Engineer: The target is a bacterial DUF2087 domain-containing protein, possibly just one domain of it.

Target sequence: MSRDPIEGYFDREGRLMLWPSRKRGDLRQLVLKRLIARFEPEREYSEMEVNAILKAAHTFEDPALLRRELFDGGFLDRLPDGSRYRRIISEDDASPPA

Starting antibody Fv, numbered sequentially along each chain: VH: EVQLQQSGAELVKPGASVKLSCKASGYTSTRYFMHWVKQRPGRGLEWIGRISPEYGNTKYNEKFKSKATLTVDKPSSTAYMQLSSLTSEDSAVYYCARDESGDNMSFSYWGQGTTLTVSS VL: QAVVTQESALTTSPGETVTLTCRSSTGDVTTGNYVNWVQEKPDHLFTGLIGGTSIRNPGVPARFSGSLIGNKAALTITGAQTEDEAIYFCALRNFAHHVFGGGTKLTVL

Structure prediction before any mutation:
């Protein structure tokens, strides 16, 4: 039986209802991977645009928490003044020599 | 205090692969990046890539994207770099380096280096 | 790809102030580059000095300071000491990608 381990963290509209506990880094990773999918890989965002996307993606009125977690986890990067954000695509797939 | 212990020197043949390790100790958070850096005499330092031990996501220097594969074993606090299809150009000292977490990312802590010699 | 350029070598004397610079081929160095300064002493002993342009790492002596000067990053050693003889690398970040400079050999005589 295959189950989505983070299904219970999202409402029927796909919004995150609860940030997983600190001891569940495995679930936090899955949540962040789902959240970052709302960002286009080749687009730059202002902090307001990032917050708007995150606000639409969760129910507990804390886009700053999610933005910080995405940045600290390496899913987003930014200029120090927060003026431009960019999604960072993971390149952990091994490739044969080209 | 943070300490990075790297695996010992390697002598390998061209065409082979090698897996280098970097064991981290003396810290309380997995919310940092582990970087890998190549040093050849007269060539300075080259950044290879980085990995998040917490989440496993990676970013590579494009030059090394087909050469290096970064992984972590979170329970043992050990980061790995596999180098494939080795040539003499891969002979170098390889370092792992770790930041202090947060917005002020830096190469604060360095391992002692692993010397790789690729010899026919 | 960006080329990061540093002075090849500088000579100073104990007690003098010396400034090392770091420039990018692709434009001005800014705080967005999260500049890092790293010291290499003999036998491949690497120590991180400065991150985020100007933030000293723990245990780094106060004589080391980082800044932006014009279009370059700078590492200033105020009151150089003989143990500061080393190779100094800067690193520039651009959205998760890092490029090291060629390194400056500082001689303290």
């Amino acid at each position: 039986m295959s189950r989505d381990p983070i299904e219970g963290y999202f409402d029927r509209e796909g919004r995150l209802m609860l940030w997983p506990s600190r001891k569940r880094g495995d679930l936090r990773q899955l949540v962040l991977k789902r959240l970052i999918a709302r960002f286009e890989p080749e687009r730059e965002y202002s902090e307001m645009e990032v917050n708007a996307i995150l606000k639409a993606a969760h129910t507990f009125e804390d886009p700053a928490l999610l933005r910080r977690e995405l940045f600290d986890g390496g899913f987003l990067d930014r200029l120090p003044d927060g003026s431009r954000y960019r999604r960072i695509i993971s390149e952990d797939d091994a490739s044969p020599p080209a | 205090e943070v300490q990075l212990q790297q695996s010992g020197a390697e002598l390998v043949k061209p065409g082979a692969s090698v897996k280098l390790s970097c064991k981290a100790s003396g810290y309380t958070s997995t919310r940092y990046f582990m970087h890998w850096v190549k040093q050849r005499p007269g060539r300075g330092l080259e950044w290879i890539g980085r990995i998040s031990p917490e989440y496993g996501n990676t970013k590579y220097n494009e030059k090394f994207k087909s050469k290096a594969t970064l992984t972590v074993d979170k329970p043992s606090s050990t980061a790995y770099m596999q180098l494939s299809s080795l040539t003499s150009e891969d002979s170098a000292v390889y370092y792992c380096a770790r930041d202090e977490s947060g917005d002020n990312m830096s190469f604060s802590y360095w391992g002692q280096g692993t010397t790789l010699t690729v010899s026919s | 790809q960006a080329v990061v350029t540093q002075e090849s070598a500088l000579t100073t004397s104990p007690g003098e102030t010396v400034t090392l610079t770091c420039r990018s081929s692709t434009g001005d160095v800014t705080t967005g580059n999260y500049v890092n300064w790293v010291q290499e002493k003999p036998d491949h002993l690497f120590t991180g000095l400065i991150g985020g342009t100007s933030i000293r790492n723990p245990g780094v002596p106060a004589r080391f300071s980082g800044s932006l000067i014009g279009n370059k990053a700078a590492l200033t050693i105020t009151g150089a000491q003989t143990e500061d003889e080393a190779i100094y690398f800067c690193a520039l970040r651009n959205f998760a990608h890092h490029v090291f400079g060629g390194g400056t050999k500082l001689t303290v005589l």

Analyst: All structures and binding changes here are computed predictions, not measurements.

Engineer: In which direction does the first round, VL T31F/Y34Q/R93W/A96H, push predicted binding?

Analyst: Sharply downward, with no reliable placement on the target. In the starting design, our reference, VL Tyr34 hydrogen-bonds to the backbone of target Arg78 and lies against Pro80. VL Arg93 forms a salt bridge with target Asp77, VL Ala96 meets target Asp77 and Ile88, and VL Thr31 grazes target Pro80. Losing the salt bridge or adding bulk could hurt, but no mutation can be singled out.

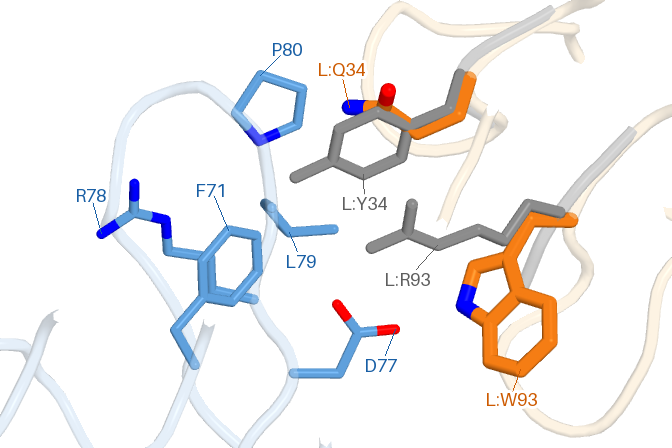
VL Y34Q/R93W overlaid on the reference pose near target Asp77, Arg78 and Pro80, with old side chains gray, new ones orange and target residues blue. The close-ups each come from a single predicted structure, whose polar contacts are dashed; some don't hold up in repeat predictions, and the text doesn't count them.

Engineer: Does VH Y55H with VL F95V reduce predicted affinity?

Analyst: Yes, greatly, and the pose becomes uncertain. VH Tyr55, in CDR-H2, rests against target Arg28, Gln29, Leu32, Gly73 and Phe75. VL Phe95, in CDR-L3, covers target Asp77, Arg78, Leu79 and Arg86. Both replacements are smaller and probably cover less surface, though their effects cannot be separated.

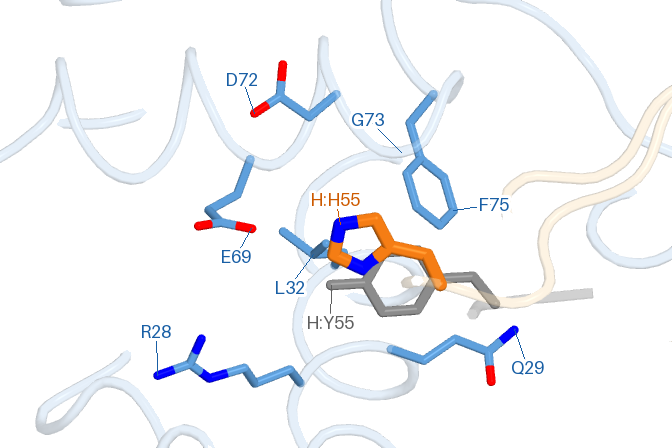
VH Y55H beside target Arg28, Gln29, Leu32 and Phe75.

Engineer: Would VL A96G disrupt binding?

Analyst: No, predicted binding looks undisturbed, and the reference stays. Glycine gives up the contact with target Ile88 but keeps the hydrogen bond from its own backbone to target Asp77. The alanine methyl group appears dispensable.

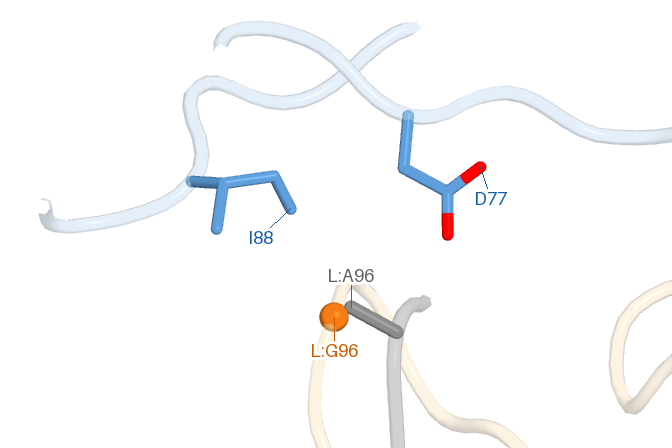
VL A96G with target Asp77 and Ile88.

Engineer: Comment on whether VH Y55F favours or disfavours binding.

Analyst: It strongly disfavours predicted binding, leaving no dependable pose. Only the hydroxyl is removed, and VH Tyr55 hydrogen-bonds to target Gln29 through its backbone, which phenylalanine shares. The contacts therefore don't explain the loss, but an aromatic ring alone seems insufficient here.

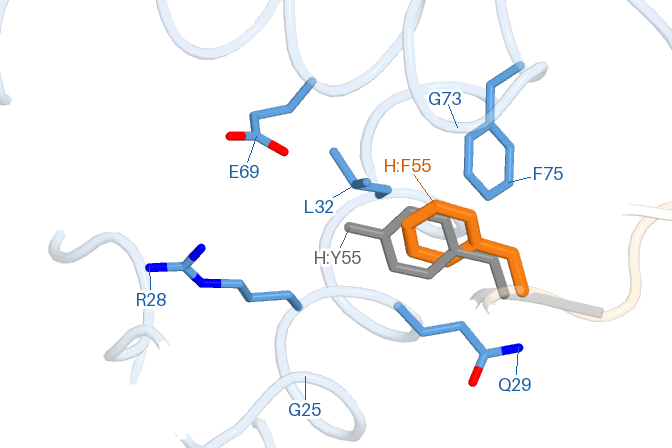
VH Y55F among target Arg28, Gln29, Leu32 and Phe75.

Engineer: Which way does VH R31K move binding?

Analyst: Nowhere; the prediction stays put, as does the reference. VH Arg31, in CDR-H1, forms salt bridges with target Glu69 and Asp72 but sits near the like charge of target Arg28. Lysine keeps the Glu69 bridge and sheds both the Asp72 bridge and the repulsion, which may roughly cancel.

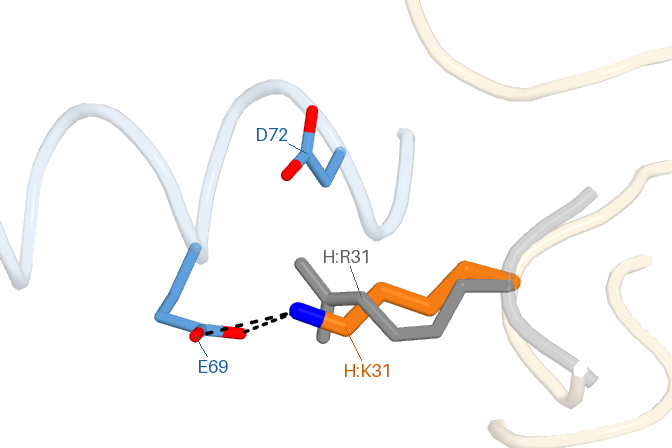
VH R31K with target Glu69 and Asp72.

Engineer: Does VH R50H with VL F95P lower affinity?

Analyst: Yes, the model predicts a large drop and cannot settle on a pose. VH Arg50 only brushes target Gly74 and Ile88, whereas VL Phe95 spreads over target Asp77 to Leu79 and Arg86. Proline removes that aromatic surface and constrains the loop, making it a plausible cause, though the VH mutation may contribute.

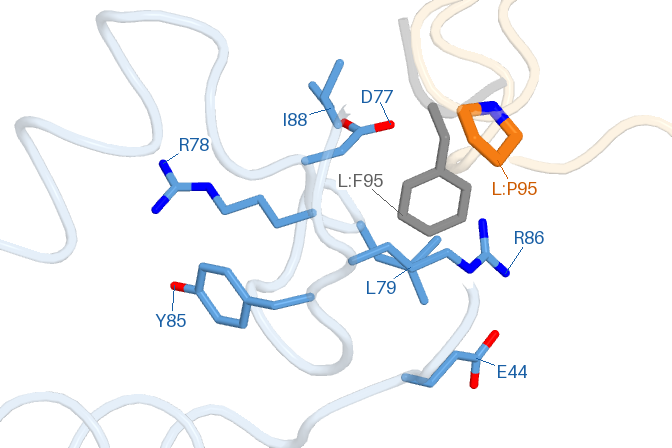
VL F95P near target Asp77, Arg78, Leu79 and Arg86.

Engineer: Would VH Y55N/N57S disrupt binding?

Analyst: Yes, severely in the prediction, with no trustworthy pose. Besides losing the VH Tyr55 ring, this replaces VH Asn57, which hydrogen-bonds to the backbone of target Gly73 and Gly74 and touches Phe75. Serine may be too short to reach, but losing the tyrosine could be enough by itself.

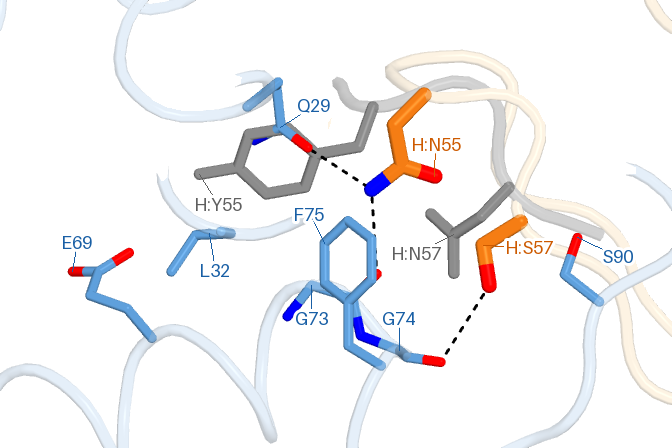
VH Y55N/N57S beside target Gln29, Gly73, Gly74 and Phe75.

Engineer: Is VH F33V/G56L/T58S with VL G32S favourable or unfavourable?

Analyst: Very unfavourable for predicted binding, and the placement is unresolved. VH Phe33 lies on target Gly73 and Gly74, while VH Thr58 hydrogen-bonds with target Ser90 and Glu91 and touches Asp92. VH Gly56 and VL Gly32 make only glancing contact, but replacing glycines can strain loops. Any of these mutations could matter.

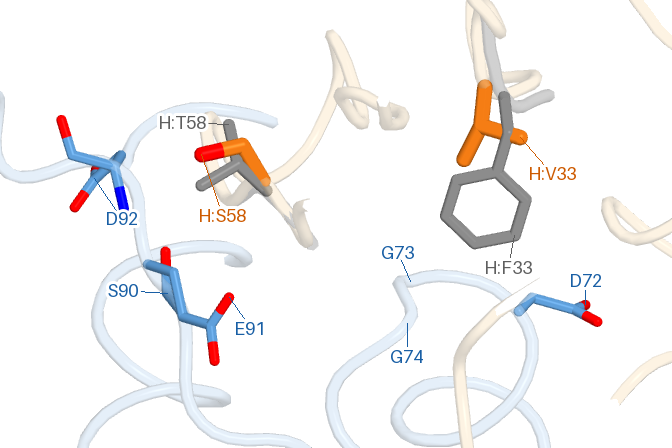
VH F33V/T58S overlaid on the reference pose near target Gly73, Gly74, Ser90 and Glu91.

Engineer: In which direction does VH F33L alone push binding?

Analyst: Steeply downward in the model, again without a reliable pose. Target Gly73 and Gly74 have no side chains, so they expose backbone that a flat ring can lie against. Branched leucine, like valine before it, probably fits that surface poorly.

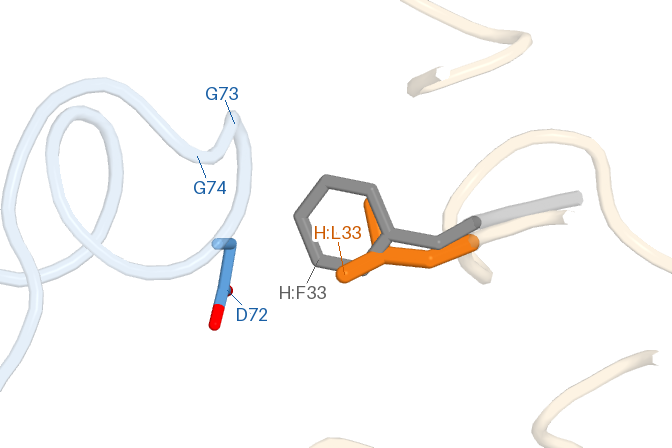
VH F33L with target Asp72, Gly73 and Gly74.

Engineer: Does VH Y55P/D103E with VL T31I/Y34L reduce affinity?

Analyst: Yes, predicted affinity falls heavily and the binder's position is uncertain. The rings of VH Tyr55 and VL Tyr34 both go, and VL Thr31 becomes nonpolar beside target Pro80. VH Asp103, in CDR-H3, forms salt bridges with target Arg68 and Arg78; glutamate keeps the charge but changes its reach. These mutations cannot be judged individually.

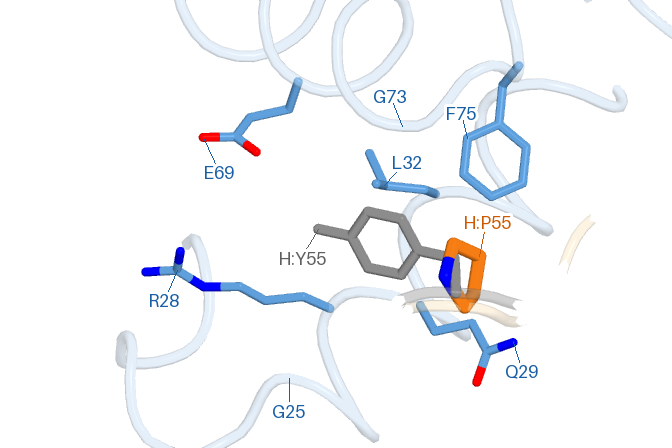
VH Y55P overlaid on the reference pose near target Arg28, Gln29, Leu32 and Phe75.

Engineer: Would VH S52N with VL N33H/Y34W/F95W disrupt binding?

Analyst: No, it enhances predicted binding and becomes the reference. VH Ser52 only skims target Gly73, whereas asparagine hydrogen-bonds to the backbone of target Asp72 and Gly73. VL Trp34 keeps a hydrogen bond to the target Arg78 backbone and now lies along Arg78, Leu79 and Pro80. VL Trp95 retains the phenylalanine's contacts and adds target Arg84 and Tyr85. VL residue 33 has no stable contact either way, and VH Asp103 loses touch with target Phe71. Broader rings and new hydrogen bonds plausibly help, but the credit belongs to the set.

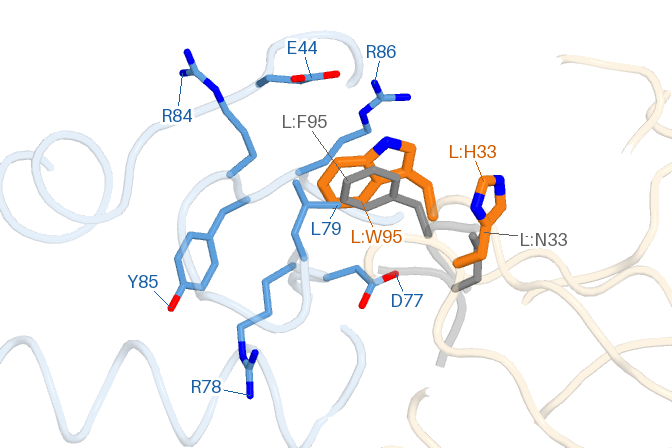
VL N33H/F95W with target Asp77, Arg78, Leu79, Arg84, Tyr85 and Arg86.

Engineer: Does VL N94R favour or disfavour binding?

Analyst: It favours predicted binding and is carried into the reference. VL Asn94 has no lasting target contact, while arginine lies against target Leu79, suggesting that its long side chain is what helps. Elsewhere, VL Trp95 reaches target Glu44, VH Arg31 rests against target Asp72, and VH Asp103 regains target Phe71.

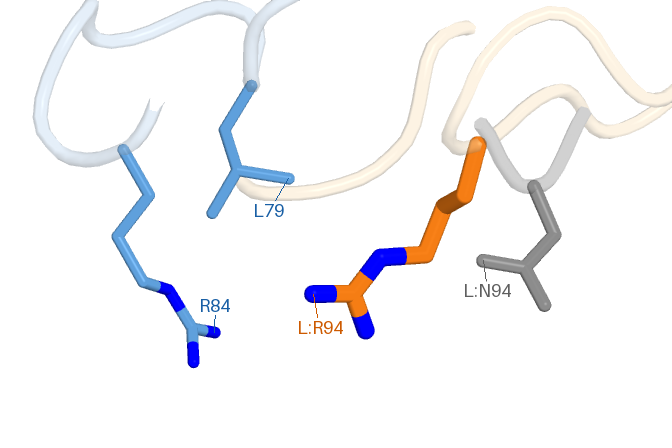
VL N94R near target Leu79 and Arg84.

Engineer: Which way does VH M105R with VL R93G push binding?

Analyst: Upward in the prediction, so this is the new reference. The salt bridge to target Asp77 changes hands: VL Gly93 leaves it, and VH Arg105 takes it up where methionine had no steady contact. Glycine may make room for the incoming arginine, though neither mutation appears alone. VL Thr31 also gains a hydrogen bond to target Asp81. VH Phe33 now touches target Asp72, while VH Arg31 loses its close fit there and nears the like charge of target Arg22.

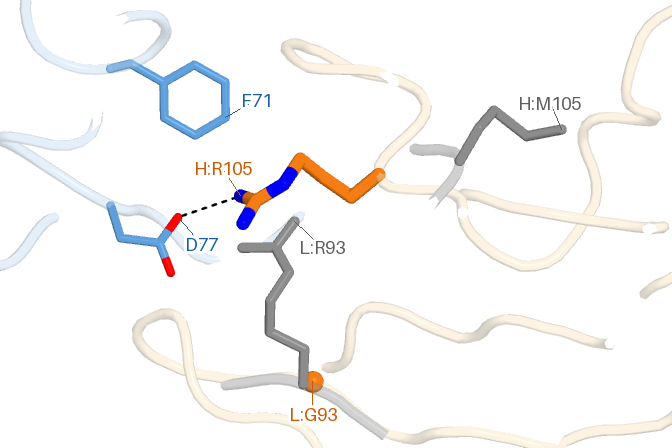
VH M105R and VL R93G with target Phe71 and Asp77.

Engineer: Does VH G102L reduce affinity?

Analyst: No, predicted affinity is about the same, and we keep the reference. VH Gly102 grazes target Arg68, Phe71 and Asp72, and leucine settles against Asp72. VH Lys59 gains target Ile88 and VH Arg31 moves off target Arg22, but VH Phe33 loses target Asp72 and VL Thr31 fits less closely against target Asp81. It looks like an even trade.

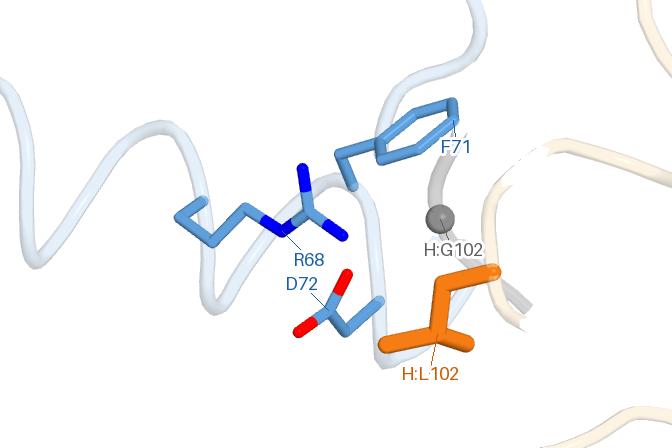
VH G102L near target Arg68, Phe71 and Asp72.

Engineer: Would VH Y55T/G102R/D103H with VL G32M disrupt binding?

Analyst: Yes, the predicted disruption is large, with no convincing pose. VH Tyr55 is lost, as is the charge on VH Asp103 that pairs with target Arg78. VH Arg102 could bring positive charge near target Arg68, and VL Met32 adds bulk by target Leu79 to Asp81. Each is a possible cause.

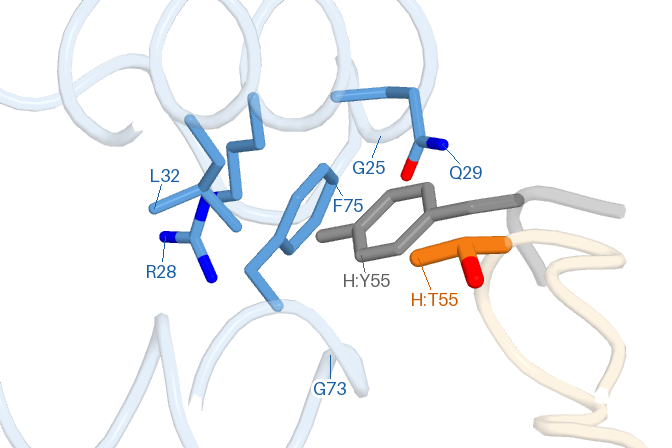
VH Y55T among target Arg28, Gln29, Leu32 and Phe75.

Engineer: Comment on whether VH T58Q helps or hinders binding.

Analyst: It does neither in the model, so the reference stands. Threonine and glutamine both hydrogen-bond to target Ser90 through their own backbone, which probably explains the tolerance. Elsewhere, VH Arg105 gains target Phe71, VH Arg31 leaves target Arg22, and VH Asn52 loses its hydrogen bond to target Gly73.

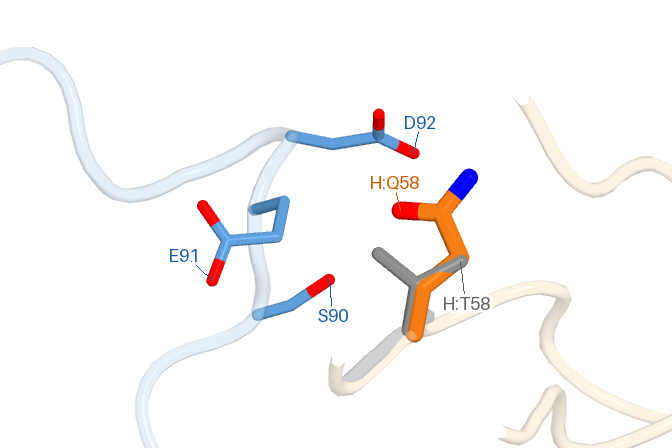
VH T58Q beside target Ser90, Glu91 and Asp92.

Engineer: In which direction does VL H33F/W95D push binding?

Analyst: Far downward in the prediction, and the reference is unchanged. VL residue 33 only brushes target Pro80 either way. VL Asp95 keeps the backbone hydrogen bond to target Asp77 and forms salt bridges with target Arg84 and Arg86, but it loses the tryptophan's broad contact and sits near Asp77's negative charge. VL Arg94 also loses target Leu79. Position 95 is the likelier cause, suggesting that salt bridges cannot replace the ring.

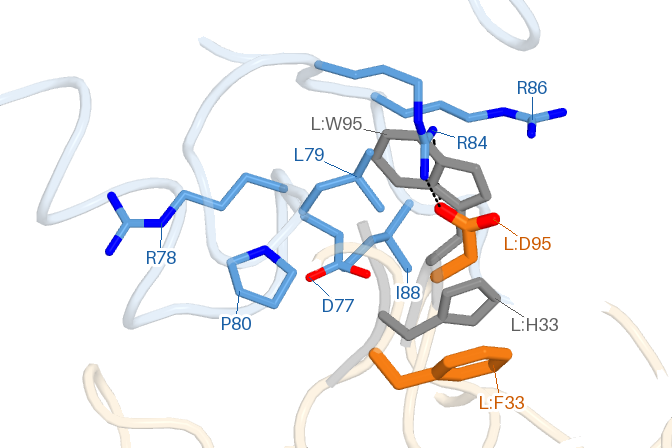
VL H33F/W95D with target Asp77, Pro80, Arg84 and Arg86.

Engineer: Which design is best overall?

Analyst: The one carrying VH S52N/M105R and VL N33H/Y34W/R93G/N94R/F95W. Its predicted binding is far better than the starting design's, and its interface is modelled with confidence.

Its sequences are: VH: EVQLQQSGAELVKPGASVKLSCKASGYTSTRYFMHWVKQRPGRGLEWIGRINPEYGNTKYNEKFKSKATLTVDKPSSTAYMQLSSLTSEDSAVYYCARDESGDNRSFSYWGQGTTLTVSS VL: QAVVTQESALTTSPGETVTLTCRSSTGDVTTGHWVNWVQEKPDHLFTGLIGGTSIRNPGVPARFSGSLIGNKAALTITGAQTEDEAIYFCALGRWAHHVFGGGTKLTVL

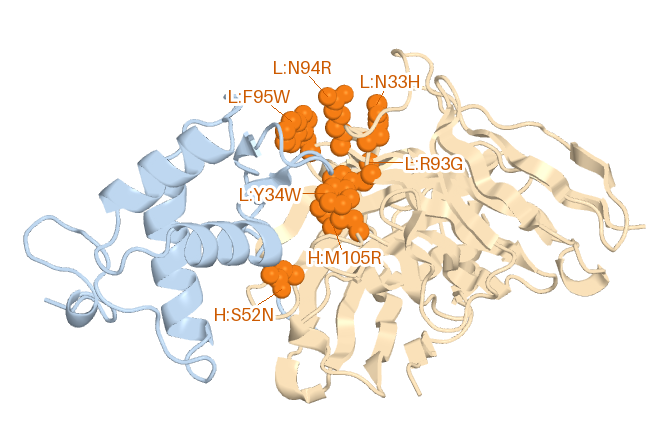
The whole final complex, with the target pale blue, the binder pale orange and side chains that differ from the start as orange spheres.

Engineer: What does this target want from a binder?

Analyst: The predictions favour aromatic cover in two regions. In one, VH Tyr55 meets target Arg28, Gln29, Leu32 and Phe75, while VH Phe33 lies on target Gly73 and Gly74. Even a conservative single mutation at either position sharply lowers predicted binding. In the other, VL Trp34 covers target Phe71 and Arg78 to Pro80, and VL Trp95 spans target Asp77 to Leu79 and Arg84 to Arg86. The tryptophans arrive as part of a set, so their separate worth is less certain.

Around those rings, the predictions favour a long side chain, arginine, at VL 94 against target Leu79. The best design also has asparagines at VH 52 and 57 bonding to the target Gly73 backbone, VH Asp103 paired with target Arg78, and VH Arg105 paired with target Asp77, alongside glycine at VL 93.

There is some freedom at VH 31, 58 and 102 and at VL 96, where the single mutations tried are neutral. The predictions argue against replacing VH Tyr55 or VH Phe33, and probably against a small or acidic residue at VL 95, even one that offers new salt bridges.